Redesigning a nanobody against a Tistrella transcriptional regulator, one mutant at a time

The target is a helix-turn-helix transcriptional regulator from Tistrella, shown here as the stretch of sequence used for the design, which may be one domain of the protein: MIDYSGVDRLVGQRIRAWRQASGLTQAELGDRVGVTFQQIQKYERGHNRVSVSRLFGIAHALGVSPLTFMDGVDVAIPGEPGVTDRLTWSSDPEVVCLVEACGRLPRHLRRGMVKVMTDMVDAVTMAAPLGAHHR

The binder is a nanobody, numbered sequentially along the chain shown, and this is its starting sequence: QVQLQESGGGLVQAGGSLRLSCVASGRISDDNMMVWFRQAPGKERKFVAAILFSSTKYAESVKGRFTISRDNAKNTVHLQMNSLKPEDTAVYYCHSLDVIRELQYWGKGTQVTVSS

The predicted pose of the binder on its target:
């Protein structure tokens, strides 16, 4: 059984850390986000879960990426890539470009590209490390 | 208990570069938020940059010129300061926040002076 309650506590601890580094009181952060200081306090303690939209608001008020609240947190389904890995990929401009290009390909060419890419990944994984590079 | 020691300060001409280091006496992990503050003569201590895991934040006045980084193996945090301006003149303080234990530590500061 995966226990997600620790994620709320970790997110709360990170909200508190960035607020303190920013020199803000809980009331000041609450004013910026549009909630009471008691709500901020509950978020920081992990007593209330924080919606994704609220996390974006908090991140904006603190001047940080909302991804900072999930760095190093890997709540994964066994055998699948973690949530953090997927969020990293979705923000990478090169990955976004590849996804858009693939969407424009006819299906048979898209299948071919997937095979080429998966074969390349398999080759890199089977041959790791590839030796020295970047002299 | 963690003690922080800054180094790398000094006198530099405008447009120059300096690299500040902050060495911790105890173990620093990714769960420690490391922050640089600075205090100009007669002014309040102000935020410069922070790092927690791979996430960073910079004061607007230093974005694009300063880079914060950490080396956990050496218990060290760095502040690379490029394109220095006279208004960057200040005492620079290293600050550590153990996010989990809520413990804070301060260094004694290192002087940076940028002449025109």
């Amino acid at each position: 059984m995966i226990d997600y309650s620790g994620v709320d506590r970790l997110v709360g601890q990170r909200i508190r850390a960035w607020r303190q580094a920013s020199g803000l009181t809980q009331a000041e952060l609450g004013d910026r986000v549009g909630v009471t200081f008691q709500q901020i306090q509950k978020y920081e303690r992990g007593h209330n879960r924080v919606s994704v939209s609220r996390l974006f608001g908090i991140a904006h008020a603190l001047g940080v990426s909302p991804l900072t609240f999930m760095d190093g947190v890997d709540v994964a389904i066994p055998g699948e890539p973690g949530v953090t890995d997927r969020l990293t990929w979705s923000s990478d401009p090169e990955v976004v470009c590849l996804v858009e290009a693939c969407g424009r390909l006819p299906r048979h060419l898209r299948r071919g590209m997937v095979k080429v890419m998966t074969d390349m990944v398999d080759a890199v994984t089977m041959a790791a490390p590839l030796g020295a590079h970047h002299r | 208990q963690v003690q922080l020691q800054e180094s790398g300060g000094g006198l530099v001409q405008a447009g120059g570069s300096l690299r500040l280091s902050c060495v911790a006496s105890g173990r620093i992990s990714d769960d420690n938020m490391m922050v640089w503050f600075r205090q100009a003569p007669g002014k309040e201590r102000k935020f410069v940059a922070a790092i927690l895991f791979s996430s960073t934040k910079y004061a607007e006045s230093v974005k694009g010129r300063f880079t914060i980084s950490r080396d956990n193996a050496k218990n060290t945090v760095h502040l690379q300061m490029n394109s220095l301006k006279p208004e960057d003149t200040a005492v620079y303080y290293c600050h550590s926040l153990d996010v989990i234990r809520e413990l804070q530590y301060w260094g004694k500061g290192t002087q940076v002076t940028v002449s025109s």

Every structure and every binding effect described here is computed from predicted models; none has been measured.

Q: The starting design is the first reference. Its S55 sits in CDR2, the second binding loop. What happens with the substitution S55Y?

A: Predicted binding is essentially unchanged, so the reference stays as it is. In the reference, S55 lies against the target's W18 and T68 and hydrogen-bonds to T68 and D71. In the mutant, Y55 reaches a wider patch, touching S65, L67, T68 and D71, and keeps a hydrogen bond to D71. The bond to T68 goes, and the neighboring F53 loses its contact with the target's G72. The likely reading is a trade, with the larger aromatic surface offset by what is given up around it.

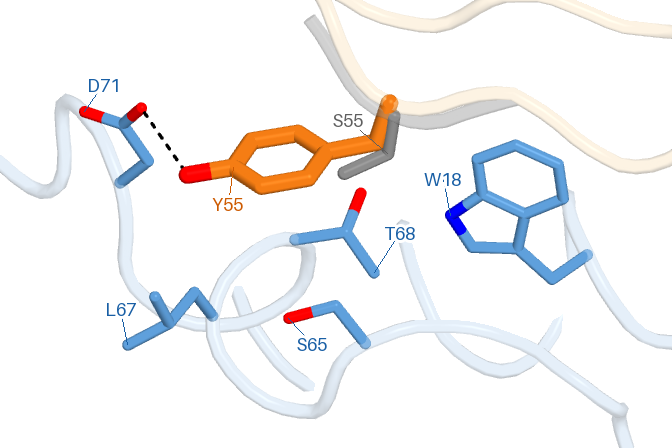
Close-up of S55Y, with the old binder laid onto the new pose: the old side chain is gray, the new one orange, and target residues W18, S65, L67, T68 and D71 are blue. These views use one predicted model apiece and draw its polar contacts as dashes; the text goes by what most predictions agree on, which may be fewer bonds.

Q: L52, also in CDR2, lies against the target's R14 and W18. What does the slightly smaller L52V do?

A: It is strongly disfavored by the calculation, and L52 stays. Leucine and valine are both greasy, but valine is one carbon shorter. The model of this mutant does not settle on a trustworthy binding arrangement, so there are no reliable new contacts to compare. A plausible inference is that valine fills the space beside W18 less well.

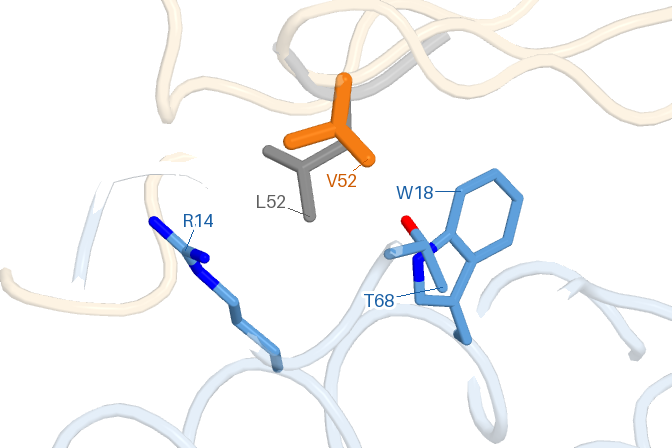
Close-up of L52V, with target residues R14, W18 and T68.

Q: F53 is next to L52 in CDR2 and touches the target's R14, D71 and G72. How does F53K compare with the reference?

A: This mutant scores above the reference in the calculation, and K53 is carried forward. The aromatic ring is replaced by a flexible, positively charged chain that rests against D71. The new lysine also sits near R14, which has the same charge and should be a mild drawback. S54 gains a hydrogen bond from its backbone to D71. The gain probably reflects the attraction between a positive side chain and the negative D71, outweighing the proximity to R14.

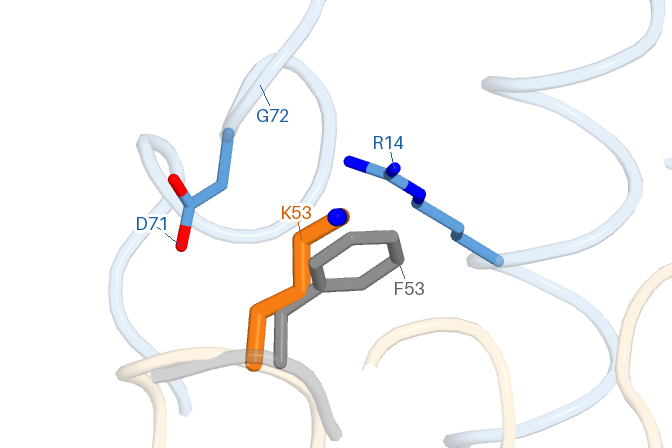
Close-up of F53K, with target residues R14, D71 and G72.

Q: V35 lies at the CDR1 side of the binding surface, making only slight contact with the target's A21. What does V35P do?

A: Predicted binding is reduced, and V35 is kept. The direct contact hardly differs, since P35 grazes A21 much as V35 does. The model even gains a salt bridge between the binder's D31 and the target's R14, so the listed contacts do not account for the loss. Proline restricts the backbone more than other residues do, and a disturbance within the nanobody itself is one possible cause.

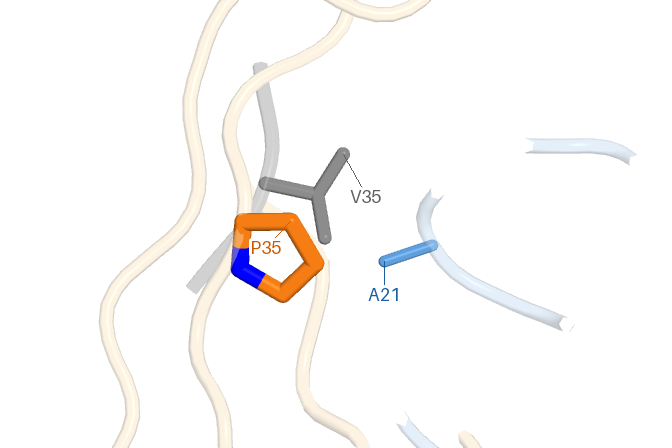
Close-up of V35P, with target residue A21.

Q: The reference now carries K53. How does S55Y fare when it is tried again beside the lysine?

A: This time it is computed to be favorable, and Y55 joins K53 in the reference. S55 had been touching and hydrogen-bonding to the target's T68. Y55 spreads over S65, L67, T68 and D71 and hydrogen-bonds to D71. S54 loses its own hydrogen bonds to D71, so the tyrosine partly takes over that role. The broader contact offered by a large aromatic side chain is a reasonable explanation for the gain. The same substitution made no clear difference beside F53, which suggests that its value depends on its neighbor.

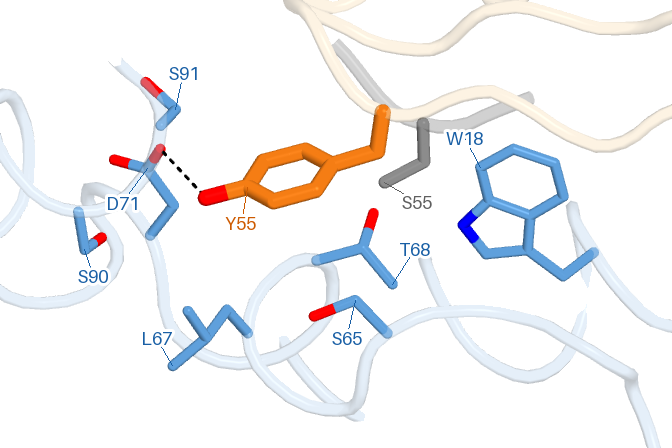
Close-up of S55Y, with target residues W18, S65, L67, T68, D71, S90 and S91.

Q: In CDR3, L97 lies against the target's A17, and V99 against Q13 and R14. What happens when both become polar, as L97T and V99N?

A: The double mutant scores far below the reference, and neither substitution is kept. T97 has no lasting contact with the target, and N99 only grazes Q13, A17 and Q20. Elsewhere, A50 loses its contact with W18, and the backbone of I100 loses its hydrogen bond to Q13. Replacing two greasy side chains with polar ones likely weakens the packing, but this mutant cannot show how much of the predicted loss belongs to each position.

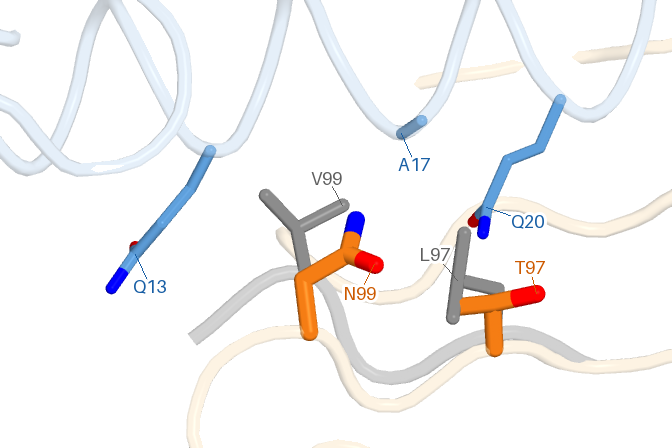
Close-up of V99N and L97T, with the old binder laid onto the new pose and target residues Q13, A17 and Q20.

Q: V99T changes the CDR3 valine alone, to a residue of nearly the same size. Does the reference tolerate it?

A: Predicted binding falls, though not as far as in the double mutant, and V99 stays. Where V99 lies firmly against the target's Q13 and R14, T99 makes only light contact with Q13 and A17. Threonine has valine's branched shape but carries a hydroxyl group, so the likely cost is placing a polar group where a greasy one is preferred.

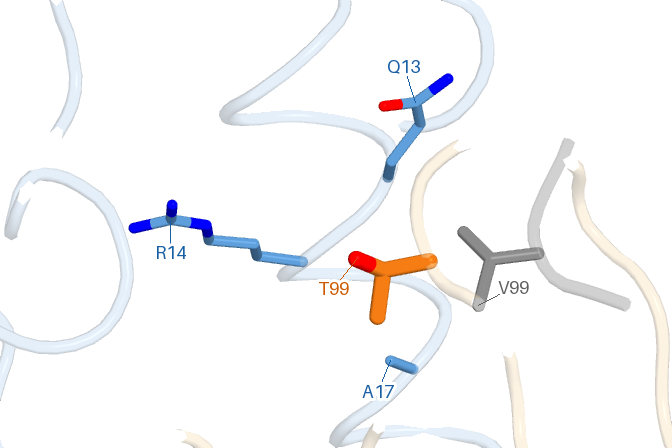
Close-up of V99T, with target residues Q13, R14 and A17.

Q: V99F keeps the side chain greasy but makes it much larger. How does that compare?

A: It is computed to be strongly unfavorable, and the reference is unchanged. F99 touches more of the target than V99 did, adding L10 to Q13 and R14, and its backbone hydrogen-bonds to Q13. Y55 also gains contact with W18, while I100 loses its backbone hydrogen bond to Q13. More contact does not bring a better result here. The ring is probably too bulky for a spot that valine fits.

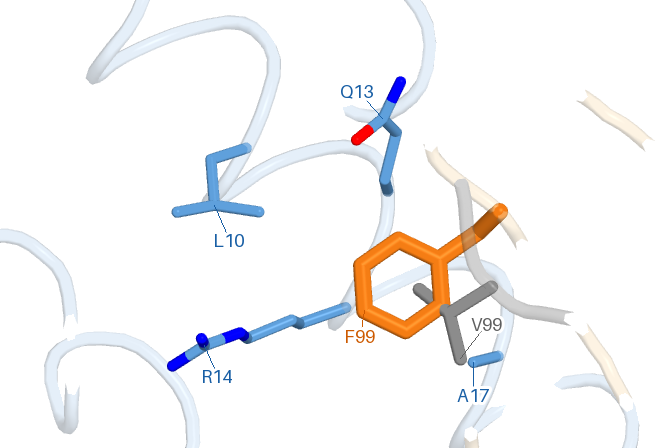
Close-up of V99F, with target residues L10, Q13, R14 and A17.

Q: K57, in CDR2, lies along the target's W18 and V64 and hydrogen-bonds to S22 and to the backbone of L62. What if it becomes isoleucine, K57I?

A: The calculation disfavors this mutant strongly, and K57 remains. No dependable binding arrangement emerges from the model, so the new contacts cannot be read. Isoleucine could still offer a greasy surface to W18 and V64, but its side chain cannot form hydrogen bonds. Losing those to S22 and L62 is the most likely cost.

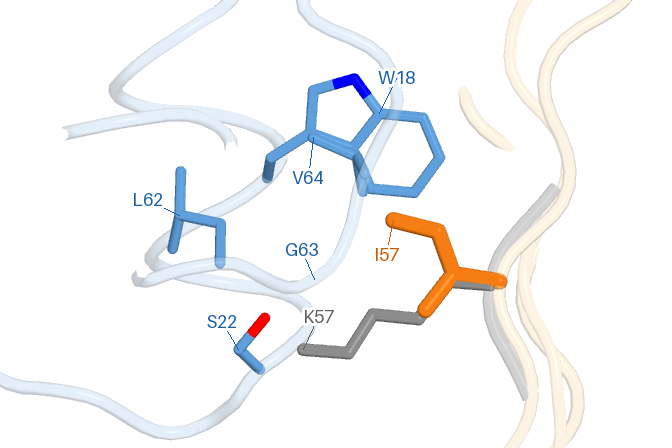
Close-up of K57I, with the mutant laid onto the earlier design's pose and target residues W18, S22, L62, G63 and V64.

Q: S54 and Y55 are neighbors in CDR2. What does the pair S54G and Y55S do?

A: Predicted binding drops a long way, and both residues stay as they are. S54 has no lasting contact in the reference, and G54 merely grazes the target's D71. The larger change is at position 55, where the tyrosine's contacts with S65, L67, T68 and D71 shrink to a single hydrogen bond from S55 to T68. Losing that aromatic surface probably contributes, but glycine also makes the loop more flexible, and the two effects are not separated.

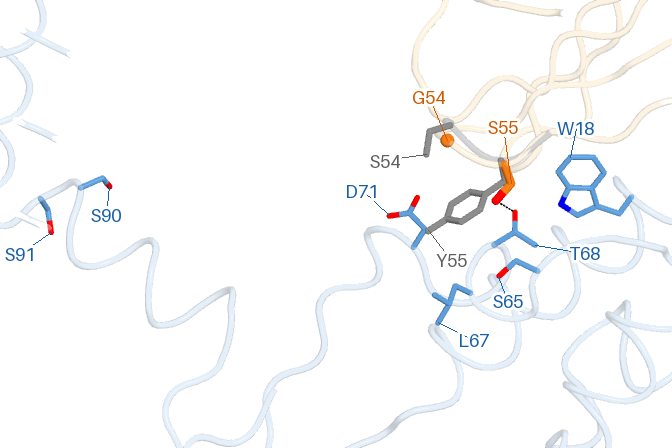
Close-up of Y55S and S54G, with target residues W18, S65, L67, T68, D71, S90 and S91.

Q: E102, in CDR3, makes no lasting contact with the target. What does E102Y do?

A: This mutant scores below the reference, and E102 is retained. Y102 does find partners, lying against the target's Q13 and R16, yet the predicted result is worse. The contacts do not explain why. New contact at the edge of an interface is evidently no guarantee of a gain.

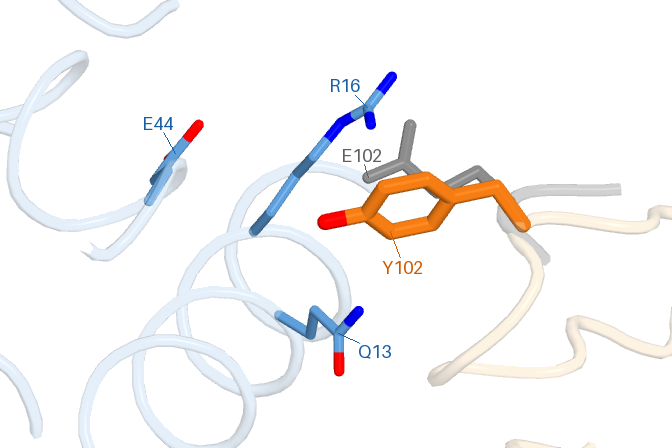
Close-up of E102Y, with target residues Q13, R16 and E44.

Q: Q104 is another CDR3 residue without a lasting target contact. Does trimming it to alanine, Q104A, matter?

A: There is no meaningful change in predicted binding, and the reference keeps Q104. Neither glutamine nor alanine holds on to any target residue, which fits the flat result: the side chain seems to contribute little to this interface.

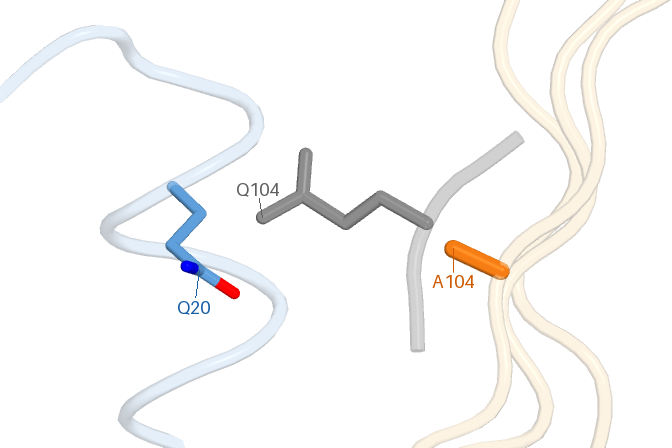
Close-up of Q104A, with target residue Q20.

Q: K53 touches the target's D71 and sits near R14. What if an aromatic residue returns to this position, as K53Y?

A: A large predicted loss follows, and K53 stays. Y53 lies against R14 and G72 and hydrogen-bonds to R14, so it escapes the lysine's awkward closeness to another positive charge. What it gives up is the contact with D71. Together with the earlier gain from F53K, this suggests that a positive charge near D71 is worth more here than an aromatic ring near R14.

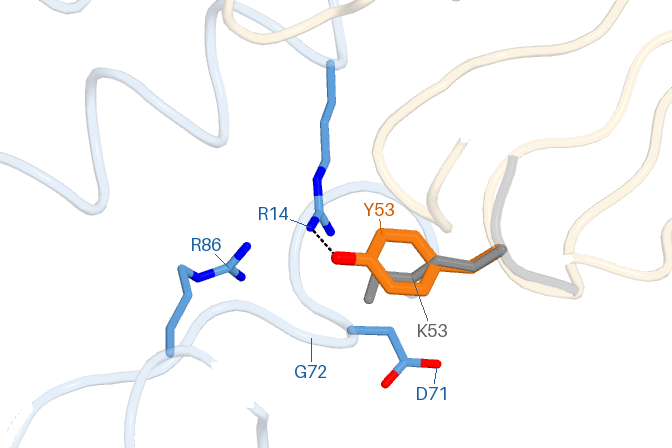
Close-up of K53Y, with the old binder laid onto the new pose and target residues R14, D71, G72 and R86.

Q: K53R keeps the positive charge but changes the group that carries it. Is arginine any different?

A: The two are about level in the calculation, so the reference keeps K53. R53 still touches D71 and also forms a salt bridge with it, while remaining close to the like-charged R14. At the same time, Y55 loses its hydrogen bond to D71. The new salt bridge and the lost hydrogen bond may roughly cancel, leaving either positive residue acceptable.

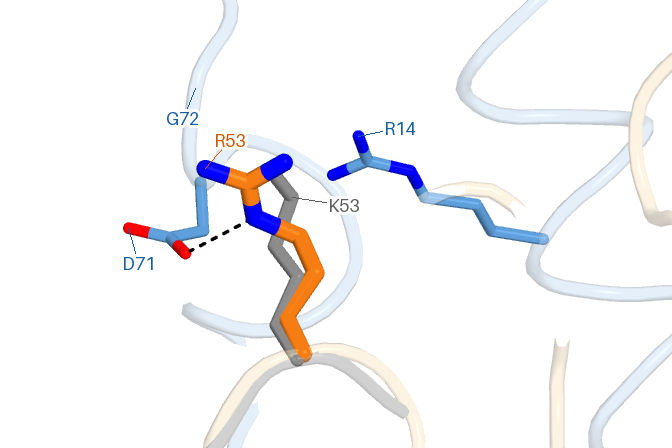
Close-up of K53R, with target residues R14, D71 and G72.

Q: V35 in CDR1 grazes the target's A21, and L97 in CDR3 lies against A17. What does the pair V35I and L97I do?

A: The double mutant is favored by the calculation, and both substitutions enter the reference. I35, one carbon larger than valine, now lies firmly against A21. I97 moves the other way, making only light contact with A17 and Q20. The better fit at A21 is the likelier source of the predicted gain, but the two changes were never modelled separately, so neither can claim it.

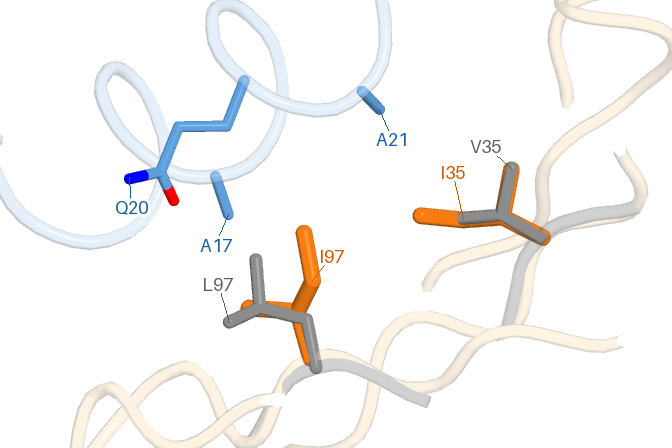
Close-up of L97I and V35I, with target residues A17, Q20 and A21.

Q: Two CDR2 positions change together in L52H and Y55S. How does this mutant compare?

A: It falls far below the reference in predicted binding, and L52 and Y55 stay. H52 still touches the target's R14 and W18, as L52 did. S55 keeps only T68, through contact and a hydrogen bond, and gives up S65, L67 and D71. K53 and S54 pick up extra contacts with R14 and D71 respectively, without rescuing the result. A smaller contact area at position 55 and a more polar residue beside W18 could both be to blame.

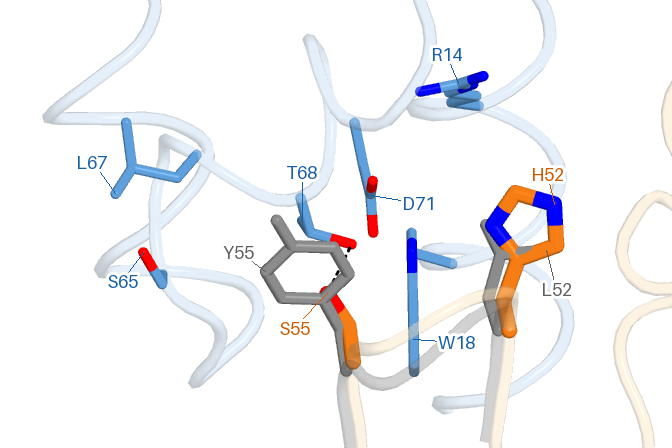
Close-up of Y55S and L52H, with target residues R14, W18, S65, L67, T68 and D71.

Q: What if L52 becomes much larger while a CDR3 neighbor becomes rigid, as L52W and I100P?

A: Predicted binding is level with the reference, so neither substitution is adopted. W52 covers more of the target, adding T68 and D71 to R14 and W18, and P100 preserves the backbone hydrogen bond to Q13. F37 and F47 gain contacts too. Against that, A50 and K57 lose their contact with W18. The large ring may simply displace its neighbors from W18, giving back what it adds.

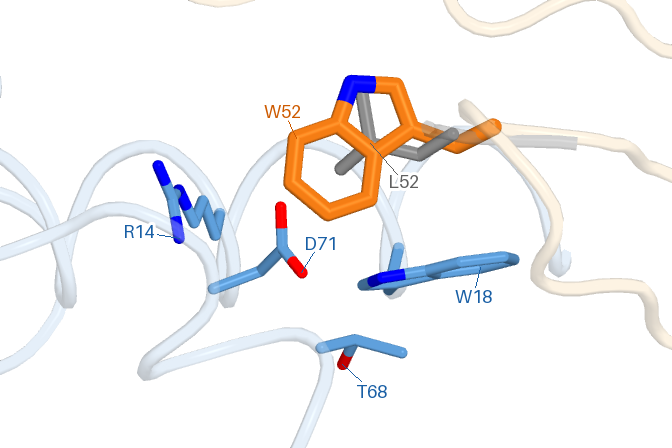
Close-up of L52W, with target residues R14, W18, T68 and D71.

Q: V99S makes the CDR3 valine both smaller and polar. What is the effect?

A: The predicted loss is large, and V99 stays. S99 still touches the target's Q13 but no longer R14, and I100 loses its backbone hydrogen bond to Q13. New interactions appear, including a salt bridge from D31 to R14 and a hydrogen bond from E102 to Q13, but they do not compensate. Serine offers little greasy surface, which is probably the main problem.

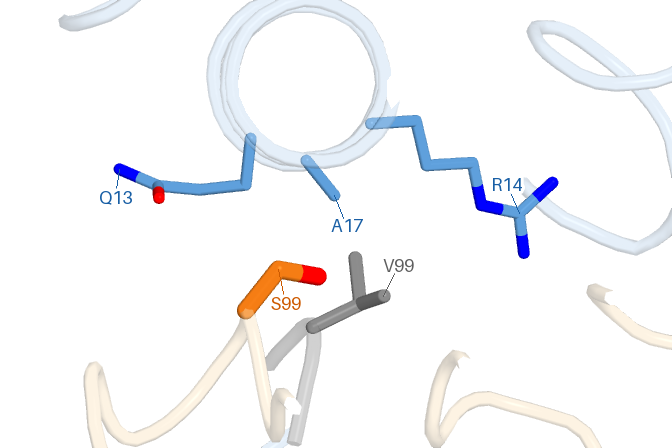
Close-up of V99S, with the old binder laid onto the new pose and target residues Q13, R14 and A17.

The best design overall is therefore the reference that carries V35I, F53K, S55Y and L97I, and it scores far above the starting nanobody in the calculation: QVQLQESGGGLVQAGGSLRLSCVASGRISDDNMMIWFRQAPGKERKFVAAILKSYTKYAESVKGRFTISRDNAKNTVHLQMNSLKPEDTAVYYCHSIDVIRELQYWGKGTQVTVSS

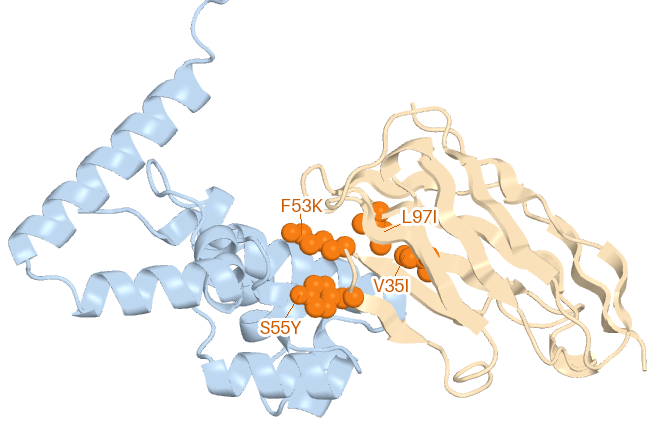
The whole final complex, with the target in pale blue, the binder in pale orange, and the side chains that differ from the start shown as orange spheres.

What does this target want from a binder? The predictions favor a CDR2 loop that does most of the work around the target's W18 and D71. Position 53 should carry a positive charge near D71: lysine and arginine come out level, while phenylalanine and tyrosine both score lower. Position 55 favors tyrosine, whose broad surface covers S65, L67, T68 and D71, although its advantage appears only once K53 is present. Position 52 calls for a greasy side chain that fills the space by R14 and W18. Leucine does this, valine falls well short, and tryptophan is no better in the one pairing tried. Position 57 favors lysine, which combines contact along W18 and V64 with hydrogen bonds to S22 and L62.

In CDR3, position 99 is the most demanding. Valine suits the spot by Q13 and R14, while threonine, serine and phenylalanine each lower the prediction, so both polarity and bulk are best avoided. The backbone hydrogen bond from I100 to Q13 also looks worth protecting, though every mutant that loses it changes V99 as well. At positions 35 and 97, isoleucine is favored as a pair, with the credit unassigned, and proline at 35 is best avoided.

The broader lesson is that contacts need to be of the right kind. F99 and Y102 both touch more of the target than the residues they replace, and both are predicted to bind less well.